# Nanobody variants against a Bacillales MpsC domain protein

Target sequence: MNRTRSSIEREVSNFIGAYIKDTLGRGPRDTEIKIVDNVLIFFIKGILTPMEKYILKTPEGKSVVLKSRQLFVESTNEEYMKFFEKTVGAKVLQNYESWDLENDSAVGVLVFERKVLQN

Starting nanobody (VHH) sequence: EVQLVESGGGLVQPGGSLTLSCAASGSTEGILRMAWYRQAPGKKRELVAGIYFYLTTIYMDSVKGRFTISRDNAKNSVYLQMNSLRAEDTAVYYCAALDYRDNGSEYWGQGTLVTVSS

Computed backbone of the complex, before any changes:
């Protein structure tokens, strides 16, 4: 029996929040999940730490913060992928990320081998 | 609710080894991370080692290379293999579990004493 949209959205949101809080010391202020066919999209806001906000005021700050966040994702990617695959019941074929540091936000996109929801 | 039961503590000589075990029961499906903390008399509780459900591990610097954390997801258990023990490793060791479904609620065991002494 495949899971409902709201069940998947709740579990993904809780995981992202708890995992980021546990690894970085704070979770995102807001998380939004969108599911379309075999694609799961998550938007997170309120993710920058106070230190990062000060660093971003410098000429080189954007590149430094972006690189550090990219390394963070690399260091945690396997845990995320296994969680998503278990929760959806399907293998992840591709994943993408983008950071919008000016708007204190990020997006992740996961493409699964089959539809996330069966309707 | 998650319940944690530690075992394996005891008295050991410097250079010796011990294996600590922690079994989780109850509503365990939301456990994101299990970890060992320790608290020596007069000191703050400190993280020793942690292991995520999908086996990513973390260690405090002073135990790297001497301690190994492992997890058996089928038994809902975590283990701490402690080798090359030193007097400064003497402490009460606590098992902790972080549940992601419960707003990041953390559950603790009762602790098990490890004494490293000649």

The target was a Na+-translocating membrane potential-generating system MpsC domain-containing protein from Bacillales, or possibly one domain of it. The site was helical, combining aromatic residues (F15, Y19, F83) with acidic ones (E11, D22, E78, E79) and lysines (K21, K82, K86). The starting nanobody met it through L32 and R33 in CDR1, Y52, F53, Y54 and T56 in CDR2, and L98 and Y100 in CDR3. Numbering is sequential along each chain and follows no antibody scheme.

Every structure and binding outcome here was computed, not measured. Each mutant was built on and compared with the incumbent, the best design up to that point, which at first was the starting nanobody.

Mutant 1. Y52K+T56M was predicted to bind far more loosely than the incumbent. Binder Y52 had packed against target Y19, D22 and E79 and hydrogen-bonded to D22, while binder T56 had hydrogen-bonded to E79. The mutant could not be placed reliably, so its contacts were unknown. Lysine lacks tyrosine's flat ring and methionine lacks threonine's hydroxyl, and either loss could have been responsible.

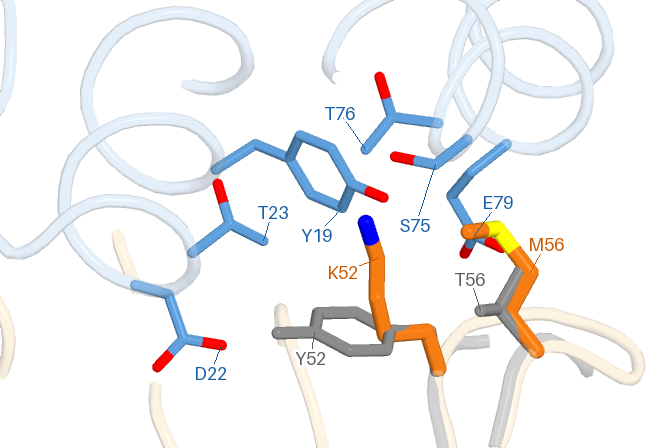
Y52K+T56M laid onto the incumbent's pose, with old side chains in gray, new ones in orange and target residues, including Y19, D22 and E79, in blue. The close-ups each come from a single predicted structure, whose polar contacts are dashed; the description keeps to bonds found in a majority of the models.

Mutant 2. With Y52R alone, the modelled interaction suffered badly, and no dependable binding arrangement emerged. Arginine might seem suited to the acidic target residues D22 and E79, but its positive charge apparently could not make up for a ring lying against target Y19 and a hydroxyl held toward D22.

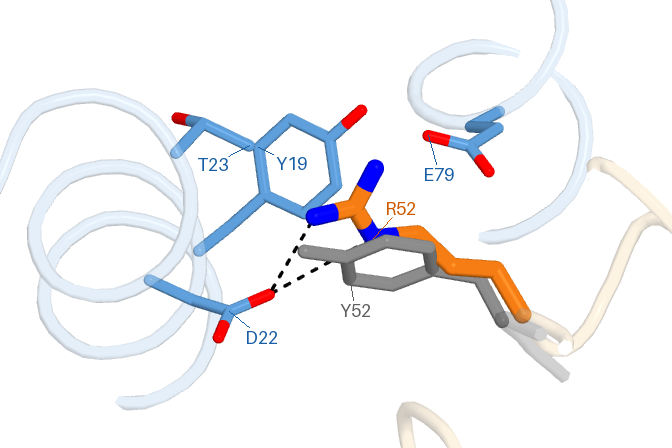
Y52R beside target Y19, D22, T23 and E79.

Mutant 3. The F53H mutant's predicted grip was about as tight as before, and the swap was not kept. Binder F53 had formed a backbone hydrogen bond with target E79, whereas H53 only grazed that residue. This suggested that the phenyl ring contributed little in this design, or that histidine's ring was an adequate substitute.

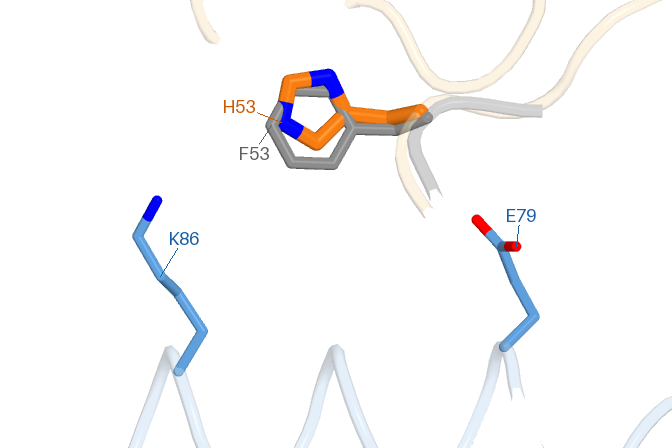
F53H beside target E79 and K86.

Mutant 4. Y54L was expected to weaken binding greatly. Binder Y54 had rested against target E79, K82 and F83, with a backbone hydrogen bond to E79, but the mutant's position on the target was uncertain. Leucine is hydrophobic and can make the same backbone bonds, so the loss probably reflected the shape or reach of the tyrosine side chain.

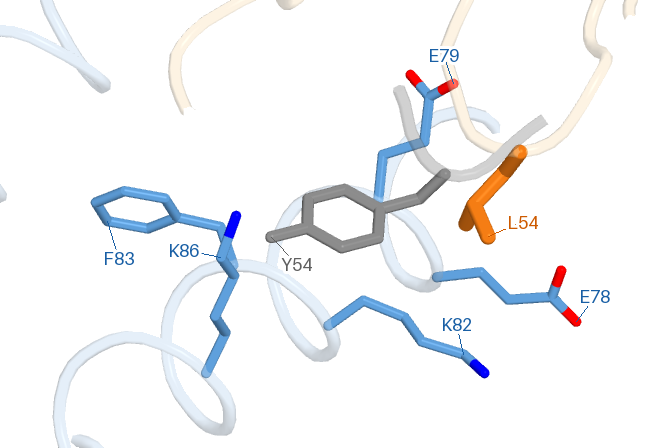
Y54L among target E78, E79, K82, F83 and K86.

Mutant 5. For L32F+Y52F, the computed affinity declined steeply, leaving no trustworthy model of the complex. Binder L32 had nestled against target F15, A18 and Y19, where a larger phenylalanine might not fit. Y52F kept the ring but removed the hydroxyl suited to bonding with target D22. The two effects could not be separated.

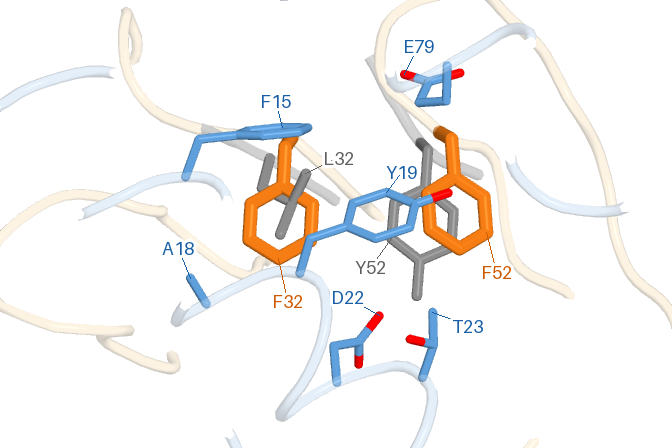
L32F+Y52F with target F15, A18, Y19, D22, T23 and E79.

Mutant 6. Under Y52H+Y100N, predicted binding was severely impaired. Binder Y100 had hydrogen-bonded to target E11 and lain across E11, N14, F15 and F83, while binder Y52 had engaged the patch around target D22. Replacement contacts could not be assigned. Both new side chains can form hydrogen bonds, but they are shorter and probably covered less of these surfaces.

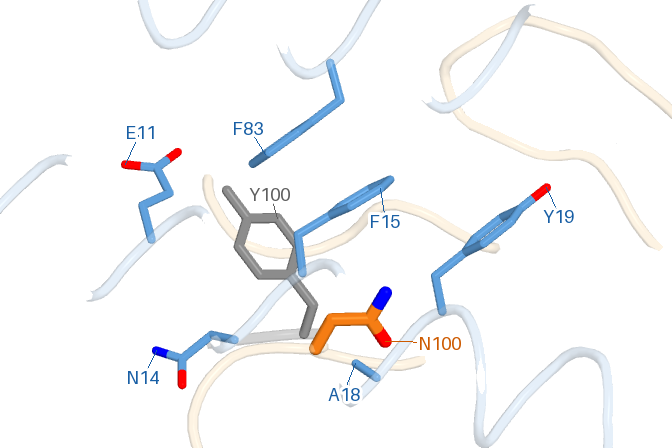
The Y100N swap, laid onto the incumbent's pose, near target E11, N14, F15 and F83.

Mutant 7. Y52I+L98N was flagged by the prediction as much looser than the incumbent, with no clear placement. Binder Y52 and L98 had both packed against target D22. Isoleucine offers neither ring nor hydroxyl, which was a plausible cause, although the polar asparagine at position 98 may also have contributed.

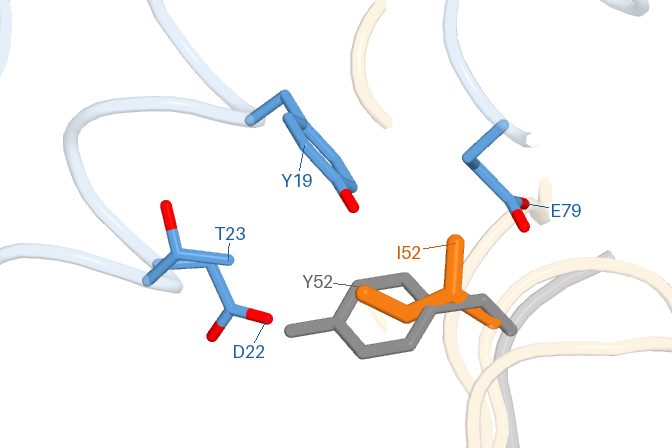
The Y52I swap, laid onto the incumbent's pose, near target Y19, D22, T23 and E79.

Mutant 8. With Y52F+Y54H, the predicted interaction suffered heavily, and the new contacts were unresolved. Phenylalanine could not supply the side-chain hydrogen bond to target D22, and histidine offered a smaller ring to target E79, K82 and F83. Because Y52F again came with another swap, the value of its missing hydroxyl remained uncertain.

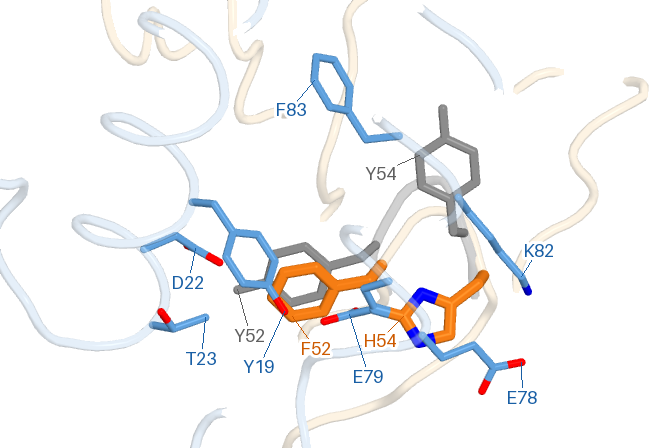
Y52F+Y54H with target residues including Y19, D22, E79, K82 and F83.

Mutant 9. The Y54K mutant's modelled grip was far looser than before, and its orientation was poorly defined. Lysine could in principle pair with target E79, but it would also sit near target K82 and K86. As with leucine, loss of the tyrosine's broad packing surface was the simplest explanation, with charge repulsion a possible addition.

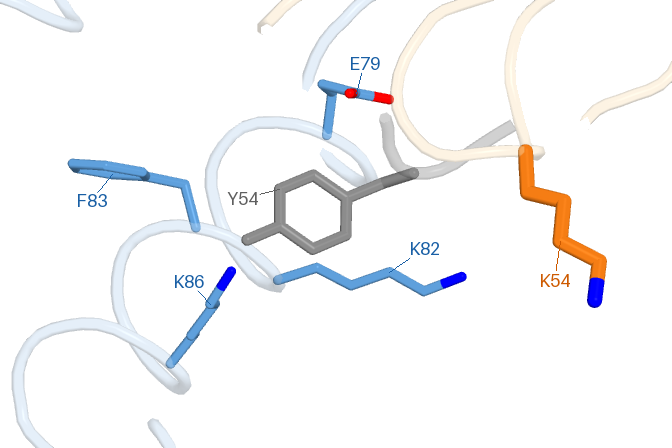
Y54K laid onto the incumbent's pose, near target E79, K82, F83 and K86.

Mutant 10. L55H+L98V was expected to strengthen binding, and this mutant became the incumbent. Binder L55 had only brushed target E79, whereas H55 hydrogen-bonded to target E78. The shorter V98 kept little of the contact that binder L98 had made with target D22. Elsewhere, binder T56 gained a backbone hydrogen bond to target E79, and binder R101 gained a salt bridge to target E11. A polar histidine plausibly suited the acidic surface better than leucine, but neither swap was tested alone. Both were carried forward.

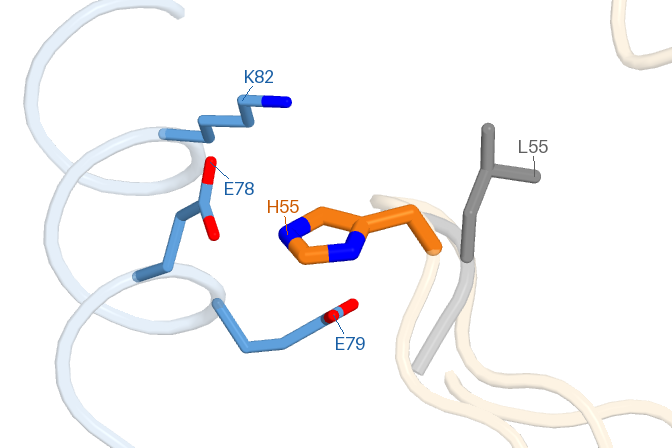
The L55H swap beside target E78, E79 and K82.

Mutant 11. For Y54D, the predicted affinity fell sharply from that of the new incumbent, and no reliable complex was obtained. Aspartate is probably too short to reproduce the tyrosine's packing against target E79, K82 and F83. It would also bring a negative charge close to target E78 and E79.

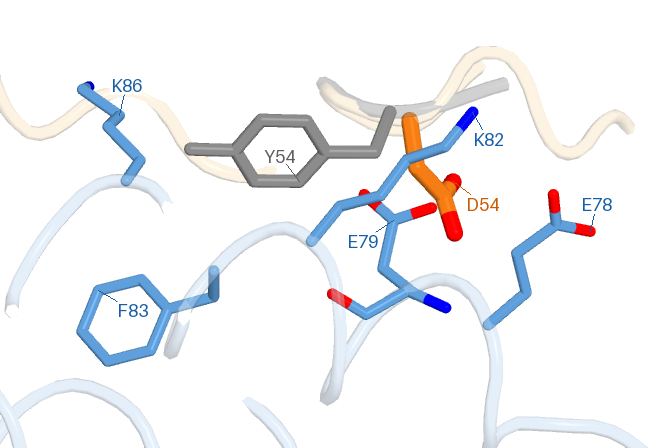
Y54D laid onto the incumbent's pose, near target E78, E79, K82, F83 and K86.

Mutant 12. Under Y100K+R101N, computed binding was greatly impaired, with no convincing fit to the site. Both binder residues had engaged target E11, Y100 by a hydrogen bond and R101 by a salt bridge. The loop kept a positive charge, but that apparently did not compensate for losing the arginine and the ring packed against target F15 and F83.

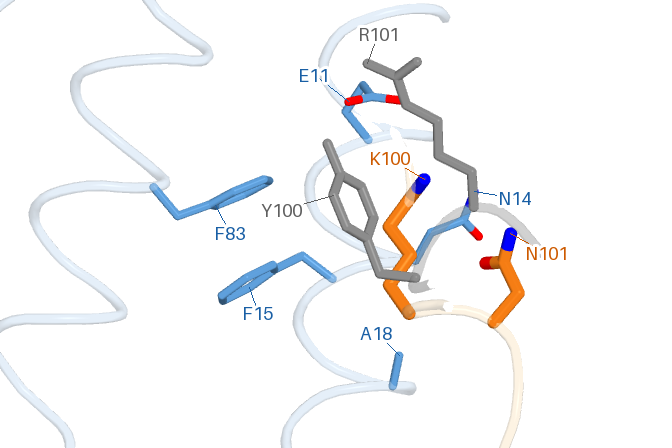
Y100K+R101N laid onto the incumbent's pose, near target E11, N14, F15, A18 and F83.

Mutant 13. H55G+R101W was predicted to be far looser than the incumbent and could not be positioned with confidence. Binder H55 had hydrogen-bonded to target E78, and binder R101 had paired with target E11. Glycine has no side chain and may loosen the loop, while tryptophan is bulky and uncharged. Either could have explained the result.

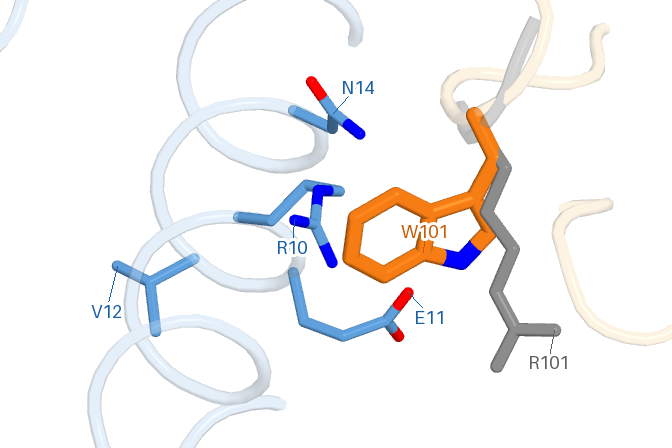
The R101W swap, laid onto the incumbent's pose, near target R10, E11, V12 and N14.

Mutant 14. With Y52S, the modelled interaction suffered greatly, and the mutant's contacts could not be established. Serine retains a hydroxyl but holds it much closer to the backbone. It probably could neither reach target D22 nor fill the space the tyrosine ring had occupied against target Y19 and E79.

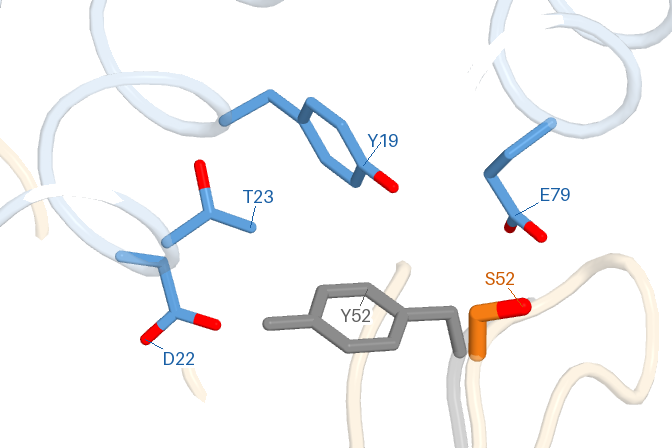
Y52S laid onto the incumbent's pose, near target Y19, D22, T23 and E79.

Mutant 15. The G104I mutant's computed grip was much looser than before, with no settled binding geometry. Binder G104, in CDR3, had only skimmed target A18 and K21, so lost contacts did not explain the result. A branched side chain may have crowded the target helix, or the loop may have needed a backbone shape that favors glycine.

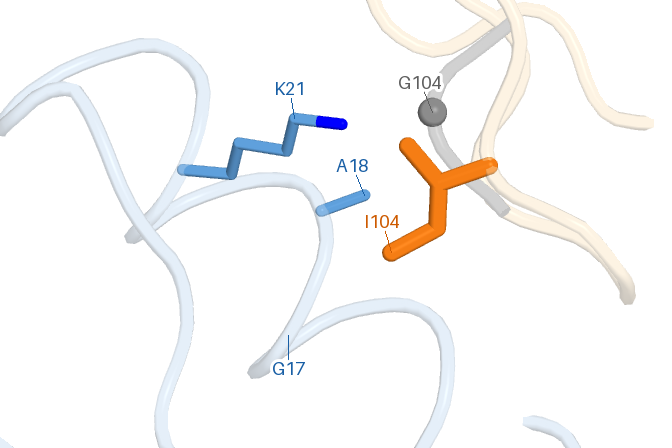
G104I beside target G17, A18 and K21.

Mutant 16. Y100S was expected to weaken binding severely, and it yielded no credible placement. This swap isolated binder position 100, previously changed only alongside others. The small serine presumably gave up both the hydrogen bond to target E11 and the broad packing over target N14, F15 and F83.

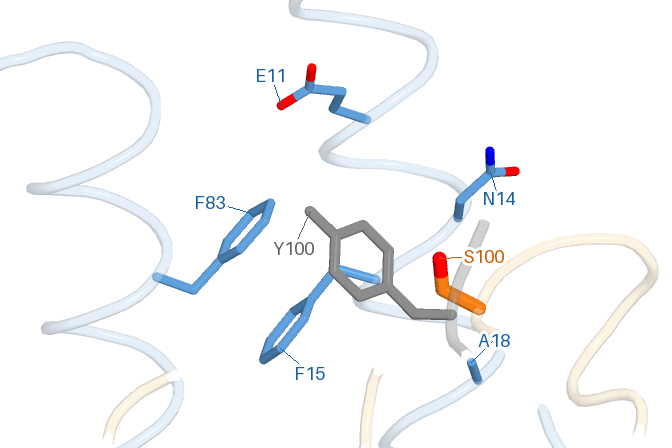
Y100S among target E11, N14, F15, A18 and F83.

Mutant 17. For R101Y, the modelled affinity declined steeply. Binder R101 had lain against target E11 and formed a salt bridge with it, while the tyrosine's contacts were undetermined. Like the asparagine and tryptophan tried here, tyrosine is neutral, which suggested that this position benefited from a long, positively charged side chain.

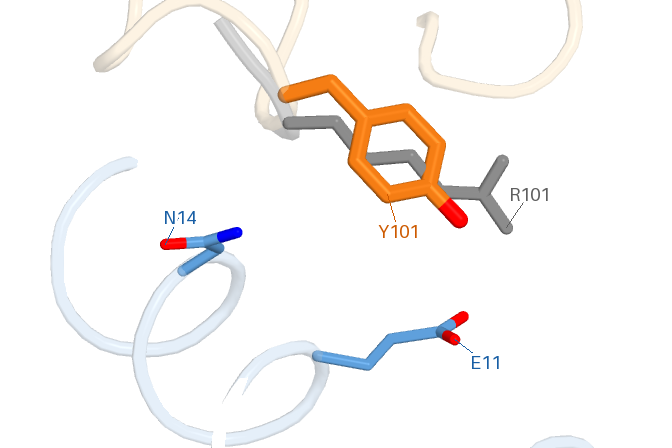
R101Y beside target E11 and N14.

Mutant 18. Under Y54L, now on the L55H+L98V background, predicted binding was again severely impaired, and the complex was again ill defined. The hydrogen bond from neighboring binder H55 to target E78 apparently had not made the tyrosine's packing against target E79, K82 and F83 dispensable.

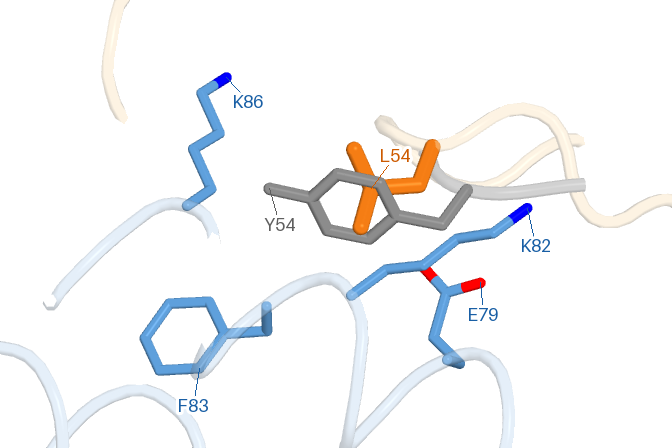
Y54L beside target E79, K82, F83 and K86.

Mutant 19. S105K was predicted to bind more tightly than the incumbent and was kept. Neither serine nor lysine at this CDR3 position made a persistent contact with the target, so direct contacts did not explain the gain. Longer-range attraction to the acidic site or a change in loop shape was possible.

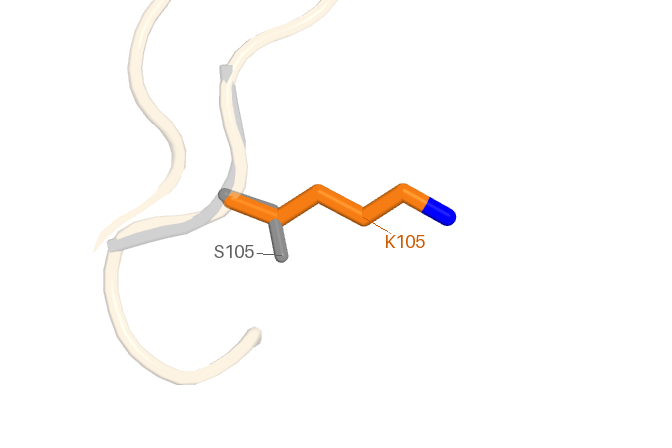
S105K, with no target residue close enough to be drawn.

The best design overall was L55H+L98V+S105K, which was predicted to bind far better than the starting nanobody. Its interface was modelled with moderate confidence.

Final sequence: EVQLVESGGGLVQPGGSLTLSCAASGSTEGILRMAWYRQAPGKKRELVAGIYFYHTTIYMDSVKGRFTISRDNAKNSVYLQMNSLRAEDTAVYYCAAVDYRDNGKEYWGQGTLVTVSS

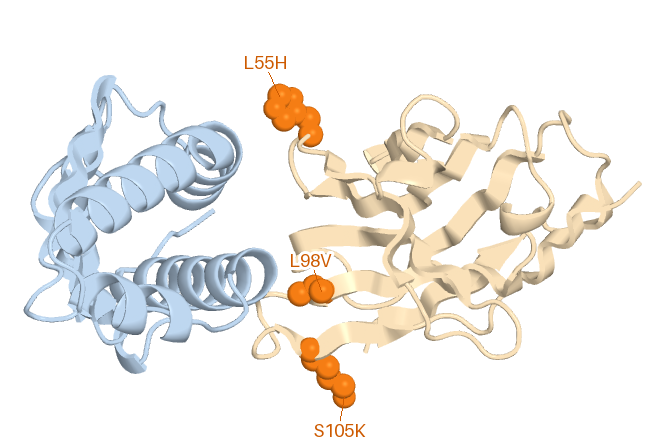
The whole final complex, with the target in pale blue, the binder in pale orange and the side chains that differ from the start as orange spheres.

Taken together, the predictions favored a binder that covered the target's aromatic residues while offering polar partners to its acidic ones. Tyrosines at binder positions 52, 54 and 100 appeared central. In the final model, Y52 packed against target Y19, D22, T23 and E79 and hydrogen-bonded to D22, while Y100 covered target N14, F15 and F83 and bonded to E11. Binder Y54 now lay against target E78 and K82, and binder F53 against target F15, E79, K82 and F83, so the earlier tolerance of histidine at position 53 might not carry over.

Around these rings, the favored binder had leucine at 32 against target F15, A18 and Y19, and arginines at 33 and 101 paired with target D22 and E11, respectively. Its H55 and T56 supplied hydrogen bonds to target E78 and E79. It also had valine at 98, glycine at 104 and lysine at 105. Support for positions 32, 33, 55, 56 and 98 came only from modelled contacts or combined swaps.

The predictions disfavored replacing the three tyrosines with smaller, aliphatic or charged residues, removing the charge at binder position 101, and adding bulk at 104. On this acidic site, they favored positive charge alongside the aromatic packing, but not in place of it.